Client: The target is a pseudouridine synthase from Bacillota: MLRLDKFLCEMKTGTRSQVKALVKKGAVTVNGITAKSPEQKIDENSDCICVNSSEVSYRKYVYFMLHKPAGYVSATRDNHDKTVLDLMRAQKNPLLDRELFPVGRLDKDTEGLLLITDDGELTHRLLSPSRHVPKTYYVEIDGCLSEEQQMSLRQGVDIGEKRRQTDGTQEYVPEKTRPAGITQAVQDEFCSDRAESAWLLTITEGKFHQVKRMMQAVGRNVVYLKRLSMGELRLDEKLARGEFRELTKDEVKKLM

The starting design is a 64-residue minibinder: SAEEWIRDFLELLRESLEDGVSPSDIINWIEDILFAFEAQFGGEKLEELRRKIREVLFEFYFRR

Where does it sit?

Consultant: Binder W5, F9, L12 and I33 gather around target H124, while binder W29 lies against target L127, S128 and P129. Binder D25 and D32 form salt bridges with target K207 and R105 respectively, and binder A36 and Q40 meet target F101. All structures and outcomes here are computed predictions, untested by experiment.

Client: Weaker or stronger: the binder with F9E, L12A and I33H?

Consultant: Much weaker, by prediction. All three original side chains lean on target H124, and the variant cannot be placed reliably. Stripping this hydrophobic cluster is the likely cause, though no single swap can be blamed.

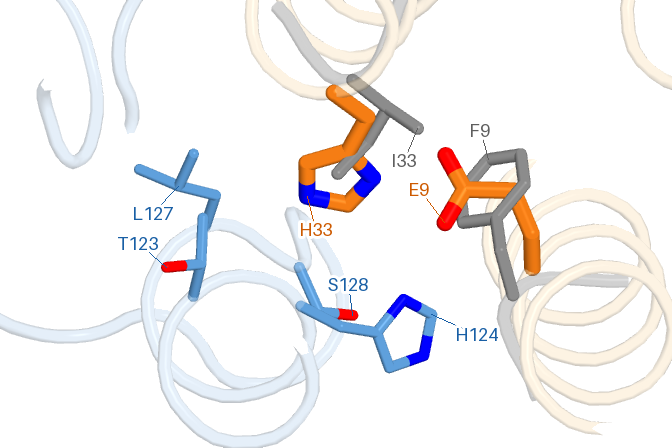
I33H and F9E near target T123, H124, L127 and S128, with old side chains gray, new ones orange and target residues blue. Throughout, dashed lines are the polar contacts of just the one model drawn; the text follows the consensus of the predictions, so the two can differ.

Client: Can D8A, V21D and A39T be regarded as beneficial?

Consultant: No, they are predicted to be detrimental. Binder A8 meets target E121, binder D21 hydrogen-bonds to the target's S130 backbone, and binder T39 rests on target F101. These added contacts don't explain the loss.

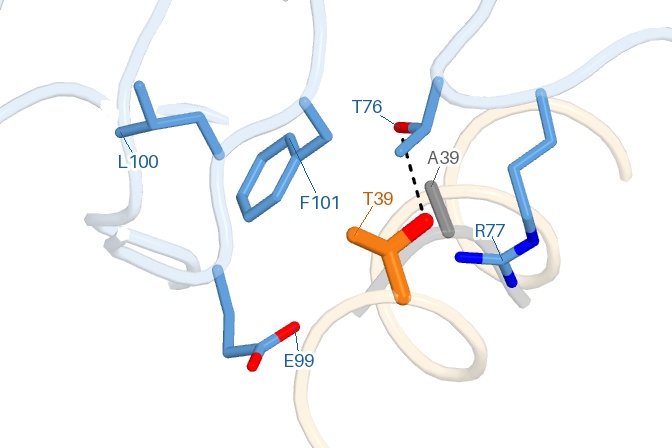
A39T near target T76, E99, L100 and F101.

Client: Does A39V alone give better affinity than the baseline, our best design so far?

Consultant: No, poorer predicted affinity. In the binder's second helix, alanine only grazes target T76 and F101, whereas valine presses against F101. A branched side chain may fit badly here, or suit the helix less well.

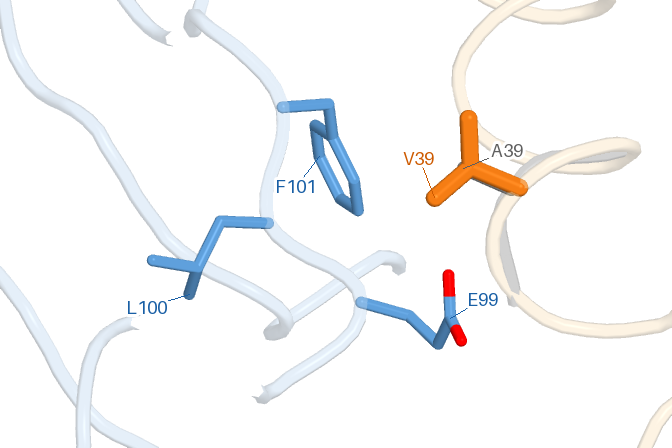
A39V near target E99, L100 and F101, with the old binder laid onto the new pose.

Client: Does F35E reduce affinity?

Consultant: Yes, modelled affinity decreases. The ring lies against target A75 and R105, and with glutamate the binder's placement becomes uncertain. This baseline seems to rely on that packing.

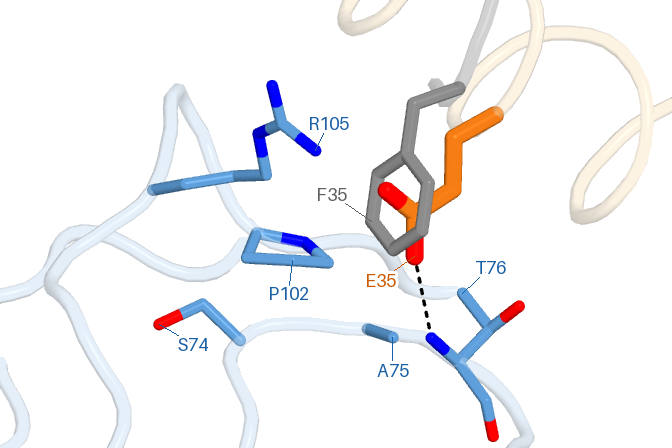
F35E near target A75, P102 and R105.

Client: Weaker or stronger with L12T?

Consultant: Predicted weaker. Leucine in the first helix rests on target H124, which the shorter, more polar threonine hardly reaches, so reach probably matters.

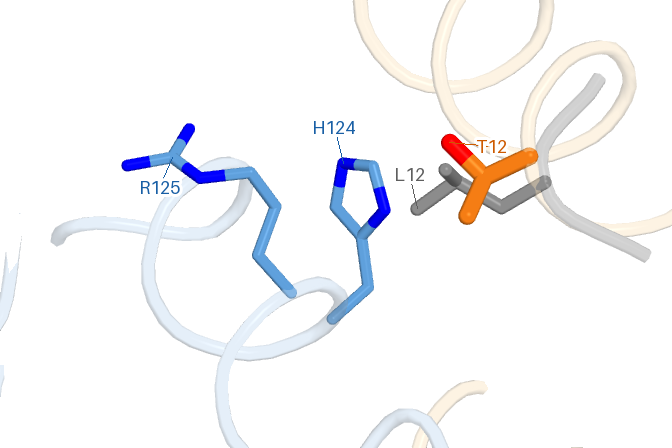
L12T beside target H124 and R125.

Client: Is I33A beneficial?

Consultant: No, it is predicted to be highly detrimental. Isoleucine contacts target H124, and alanine leaves no dependable binding arrangement. This lone swap suggests that the cluster needs hydrophobic bulk at binder position 33.

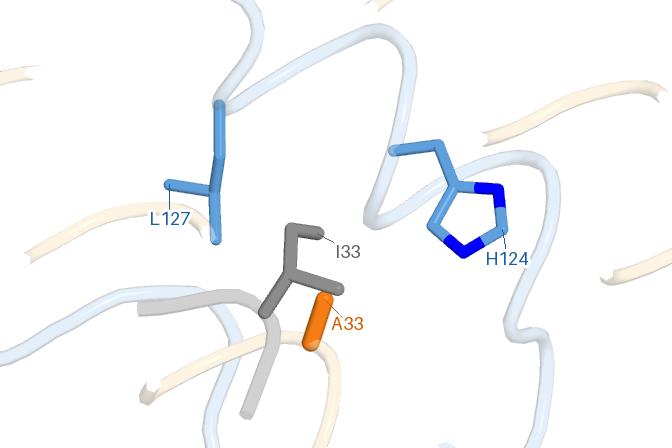
I33A beside target H124 and L127.

Client: Do S16D, W29F and D32E give better affinity than the baseline?

Consultant: Yes, better predicted affinity, and all three are carried forward. Binder D16 hydrogen-bonds to target S128 and S130, which serine only brushed. Binder F29 keeps tryptophan's contacts with target L127 through P129, and the longer E32 adds packing to its salt bridge with target R105. The credit can't be divided among them.

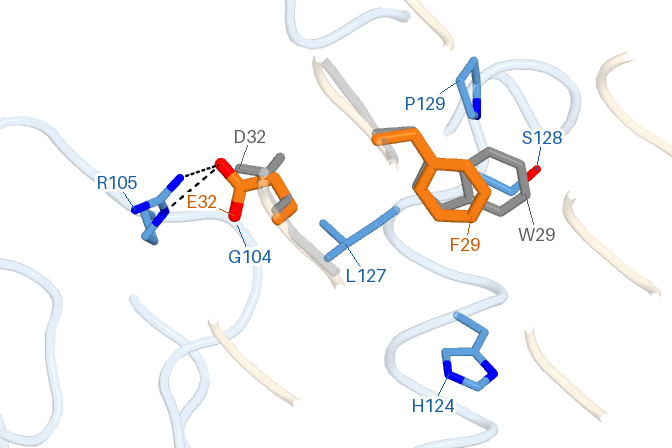
W29F and D32E near target R105, L127, S128 and P129.

Client: Does Q40E reduce affinity?

Consultant: Yes, computed affinity falls sharply. In this baseline, glutamine hydrogen-bonds to the backbone of target E99 and D118; the variant finds no reliable placement. Glutamate cannot donate such bonds, and those acidic neighbours probably repel it.

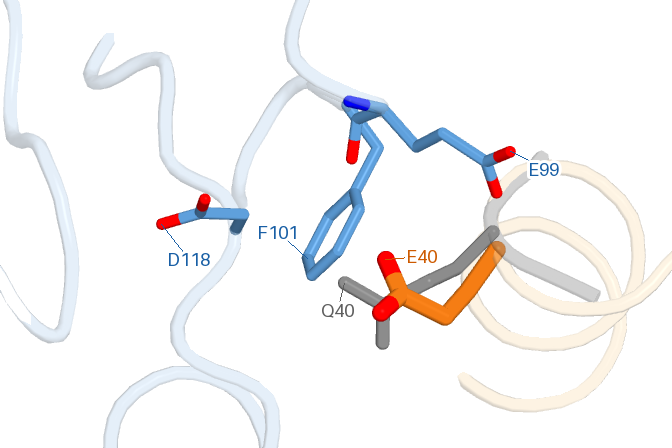
Q40E near target E99, F101 and D118.

Client: Weaker or stronger with D8S?

Consultant: Predicted stronger, so it joins the baseline. Aspartate puts a negative charge close to target E121. Serine removes that likely repulsion and hydrogen-bonds to target H124.

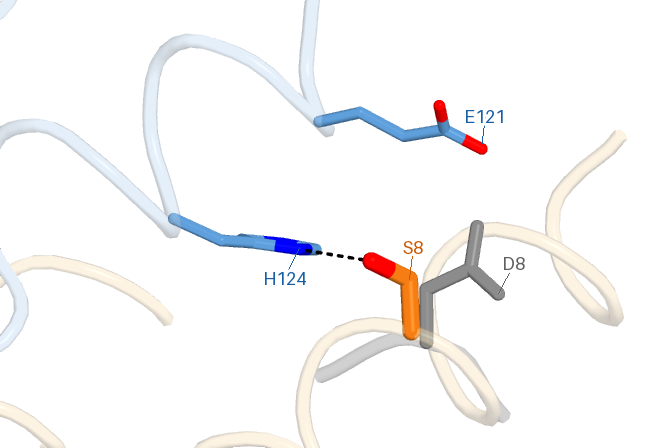
D8S beside target E121 and H124.

Client: Can L12Y be regarded as beneficial?

Consultant: Yes, the prediction favors it, and it is kept. Leucine touches target H124 and R125. Tyrosine holds both, extends to target E121 and R131, and hydrogen-bonds to E121. A long ring with a polar tip seems well suited to this charged patch.

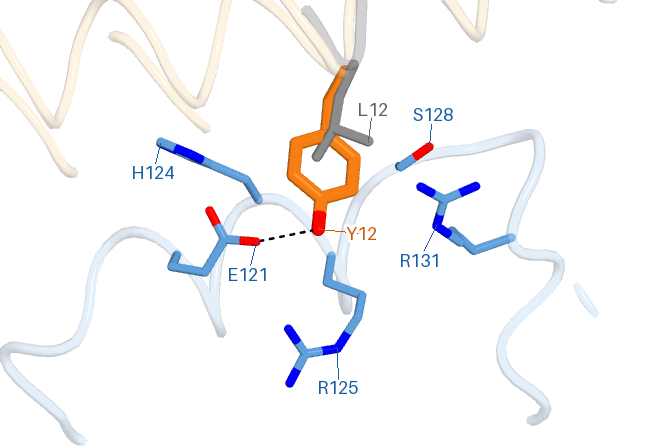
L12Y among target E121, H124, R125 and R131.

Client: Do F29S and E32G improve on the baseline's affinity?

Consultant: No, expected affinity is far poorer. Serine retains only a trace of the ring's contact with target L127 through P129. Glycine gives up target L127 and the R105 salt bridge, and may also loosen the helix. Either swap could dominate.

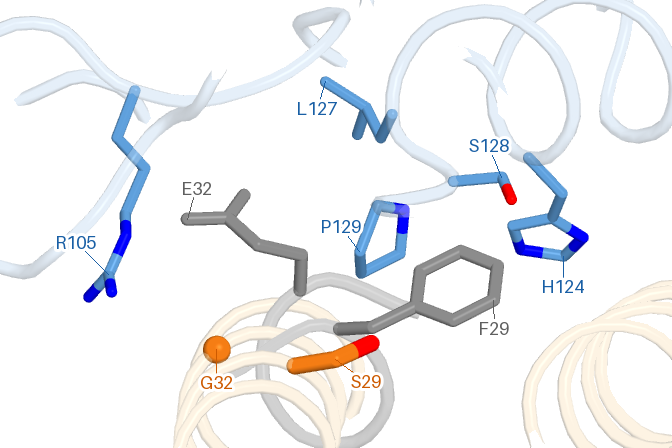
F29S and E32G near target R105, L127, S128 and P129.

Client: Does E32Y reduce affinity?

Consultant: Yes, predicted affinity decreases. Tyrosine still lies against target R105 and L127 and hydrogen-bonds to the backbone of target P102 and G104. But the salt bridge goes, as does binder S8's bond to target E121. Charge pairing may be worth more than the new bonds.

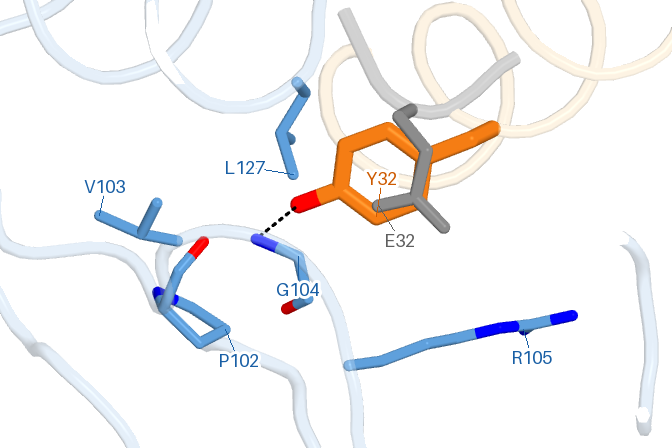
E32Y near target P102, G104, R105 and L127.

Client: Weaker or stronger with A36H?

Consultant: Weaker, as modelled. Alanine sits on target F101, while histidine meets target P102 and R105 instead. Hydrogen bonds appear elsewhere, but binder Q40 loses its bond to the target's D118 backbone, suggesting that the extra bulk shifts the helix.

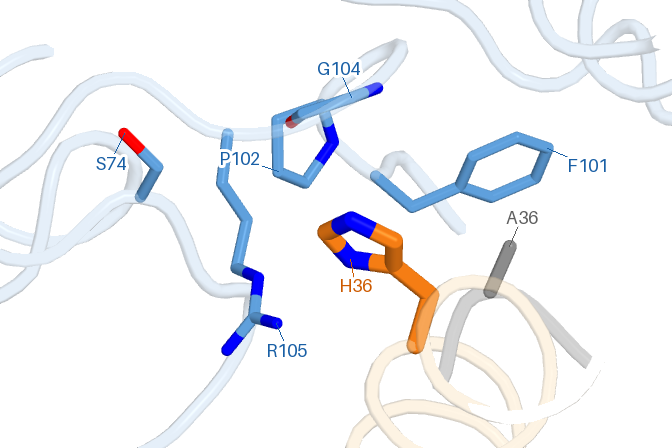
A36H near target F101, P102 and R105.

Client: Are I33Y and A39Y beneficial?

Consultant: No, they are predicted to be very detrimental. Binder I33 rests on target H124, and binder A39 skims the surface around target F101. With two tyrosines there is no trustworthy placement. Crowding is plausible at either position.

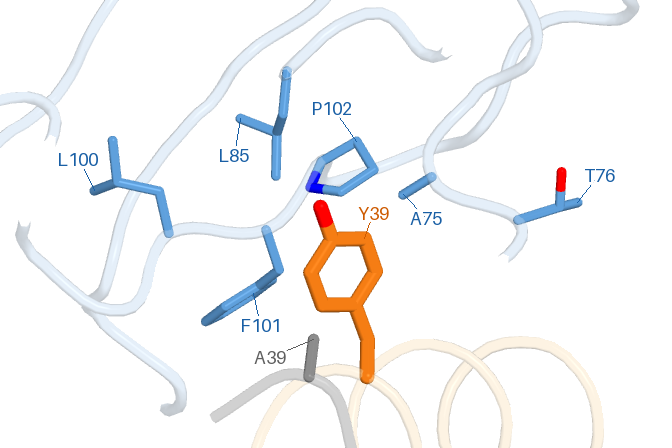
A39Y near target A75, T76, L100 and F101.

Client: Do S8E, F29E and Q40Y give better affinity?

Consultant: No, far poorer predicted affinity. The variant has no convincing placement, so I can only infer reasons: it restores negative charge near target E121, removes the ring against target P129, and loses the amide that bonds to the target's E99 and D118 backbone.

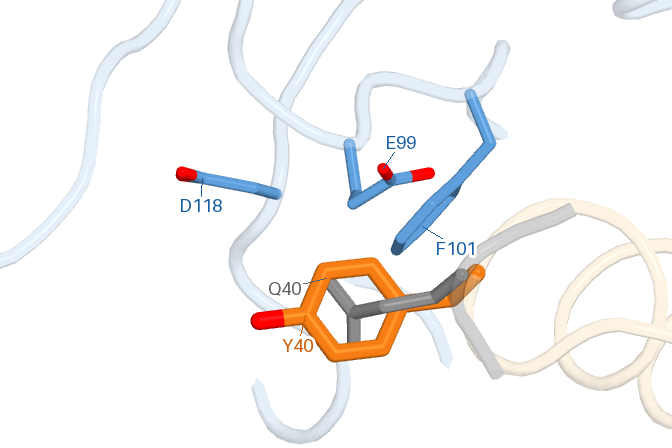
Q40Y near target E99, F101 and D118.

Client: Do N28Q and Q40K reduce affinity?

Consultant: No, computed affinity increases, and both enter the baseline. Binder position 28 loses a hydrogen bond to the target's G206 backbone. Binder K40 lets go of target E99 but keeps F101 and the D118 backbone bond, while binder I33 gains target T123. The contacts don't readily explain the gain. Lysine may suit the acidic surroundings, but neither swap is tried alone.

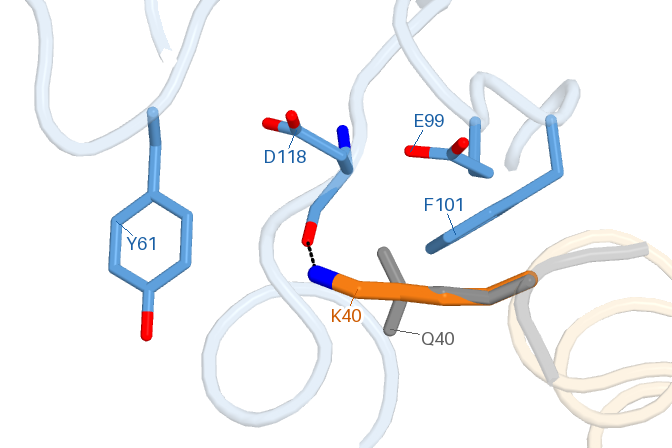
Q40K near target Y61, E99, F101 and D118.

Client: Weaker or stronger with V21D and K40A?

Consultant: Predicted weaker. In the binder's loop, D21 keeps valine's contacts with target P129 and S130 and adds a hydrogen bond to the latter. Binder A40 still touches target F101 but loses the D118 backbone bond. That loss may matter, though V21D also appears in an earlier losing variant.

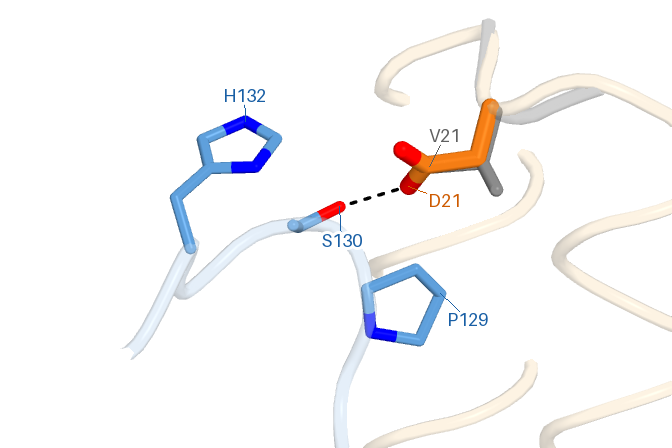
V21D near target P129, S130 and H132.

Client: Is F35E beneficial on this baseline?

Consultant: No, it is predicted to be about neutral, so F35 stays. Glutamate trades packing against target A75, P102 and R105 for a salt bridge with R105. The same swap hurts the starting design; perhaps the improved interface now holds the binder in place well enough for an even trade.

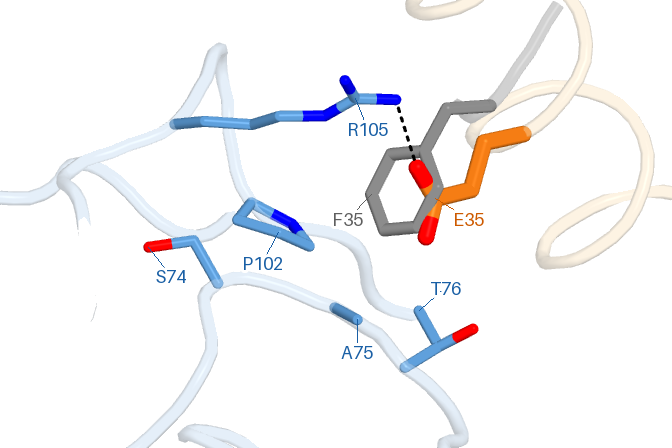
F35E near target A75, P102 and R105.

Client: Which design comes out best?

Consultant: The one carrying D8S, L12Y, S16D, N28Q, W29F, D32E and Q40K, predicted to be far better than the start, with a confidently modelled interface: SAEEWIRSFLEYLREDLEDGVSPSDIIQFIEEILFAFEAKFGGEKLEELRRKIREVLFEFYFRR

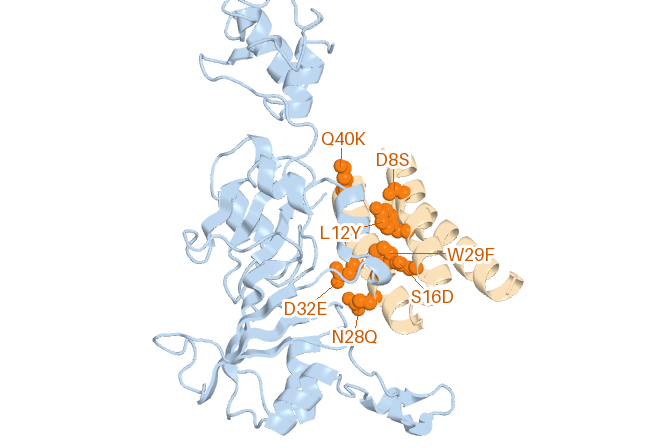
The final complex, with the target pale blue, the binder pale orange and side chains that differ from the start as orange spheres.

Client: So what does this target want from a binder?

Consultant: The predictions favor a hydrophobic cluster around target H124, made of binder W5, F9, Y12 and I33, with small, neutral S8 beside target E121. They favor an aromatic ring at binder position 29 against target L127 through P129, and an acid at binder position 32 for target R105. The best design also has D16 bonding to target S128 and S130, and a hydrogen-bond donor, K40, for the target's D118 backbone, though both arrive with other swaps. Binder position 35 takes phenylalanine, or glutamate in the improved design.

On the binder, the predictions argue against shrinking positions 12 or 33, enlarging the alanines at 36 and 39, and placing acids at 8 or 40, where the target is already negative.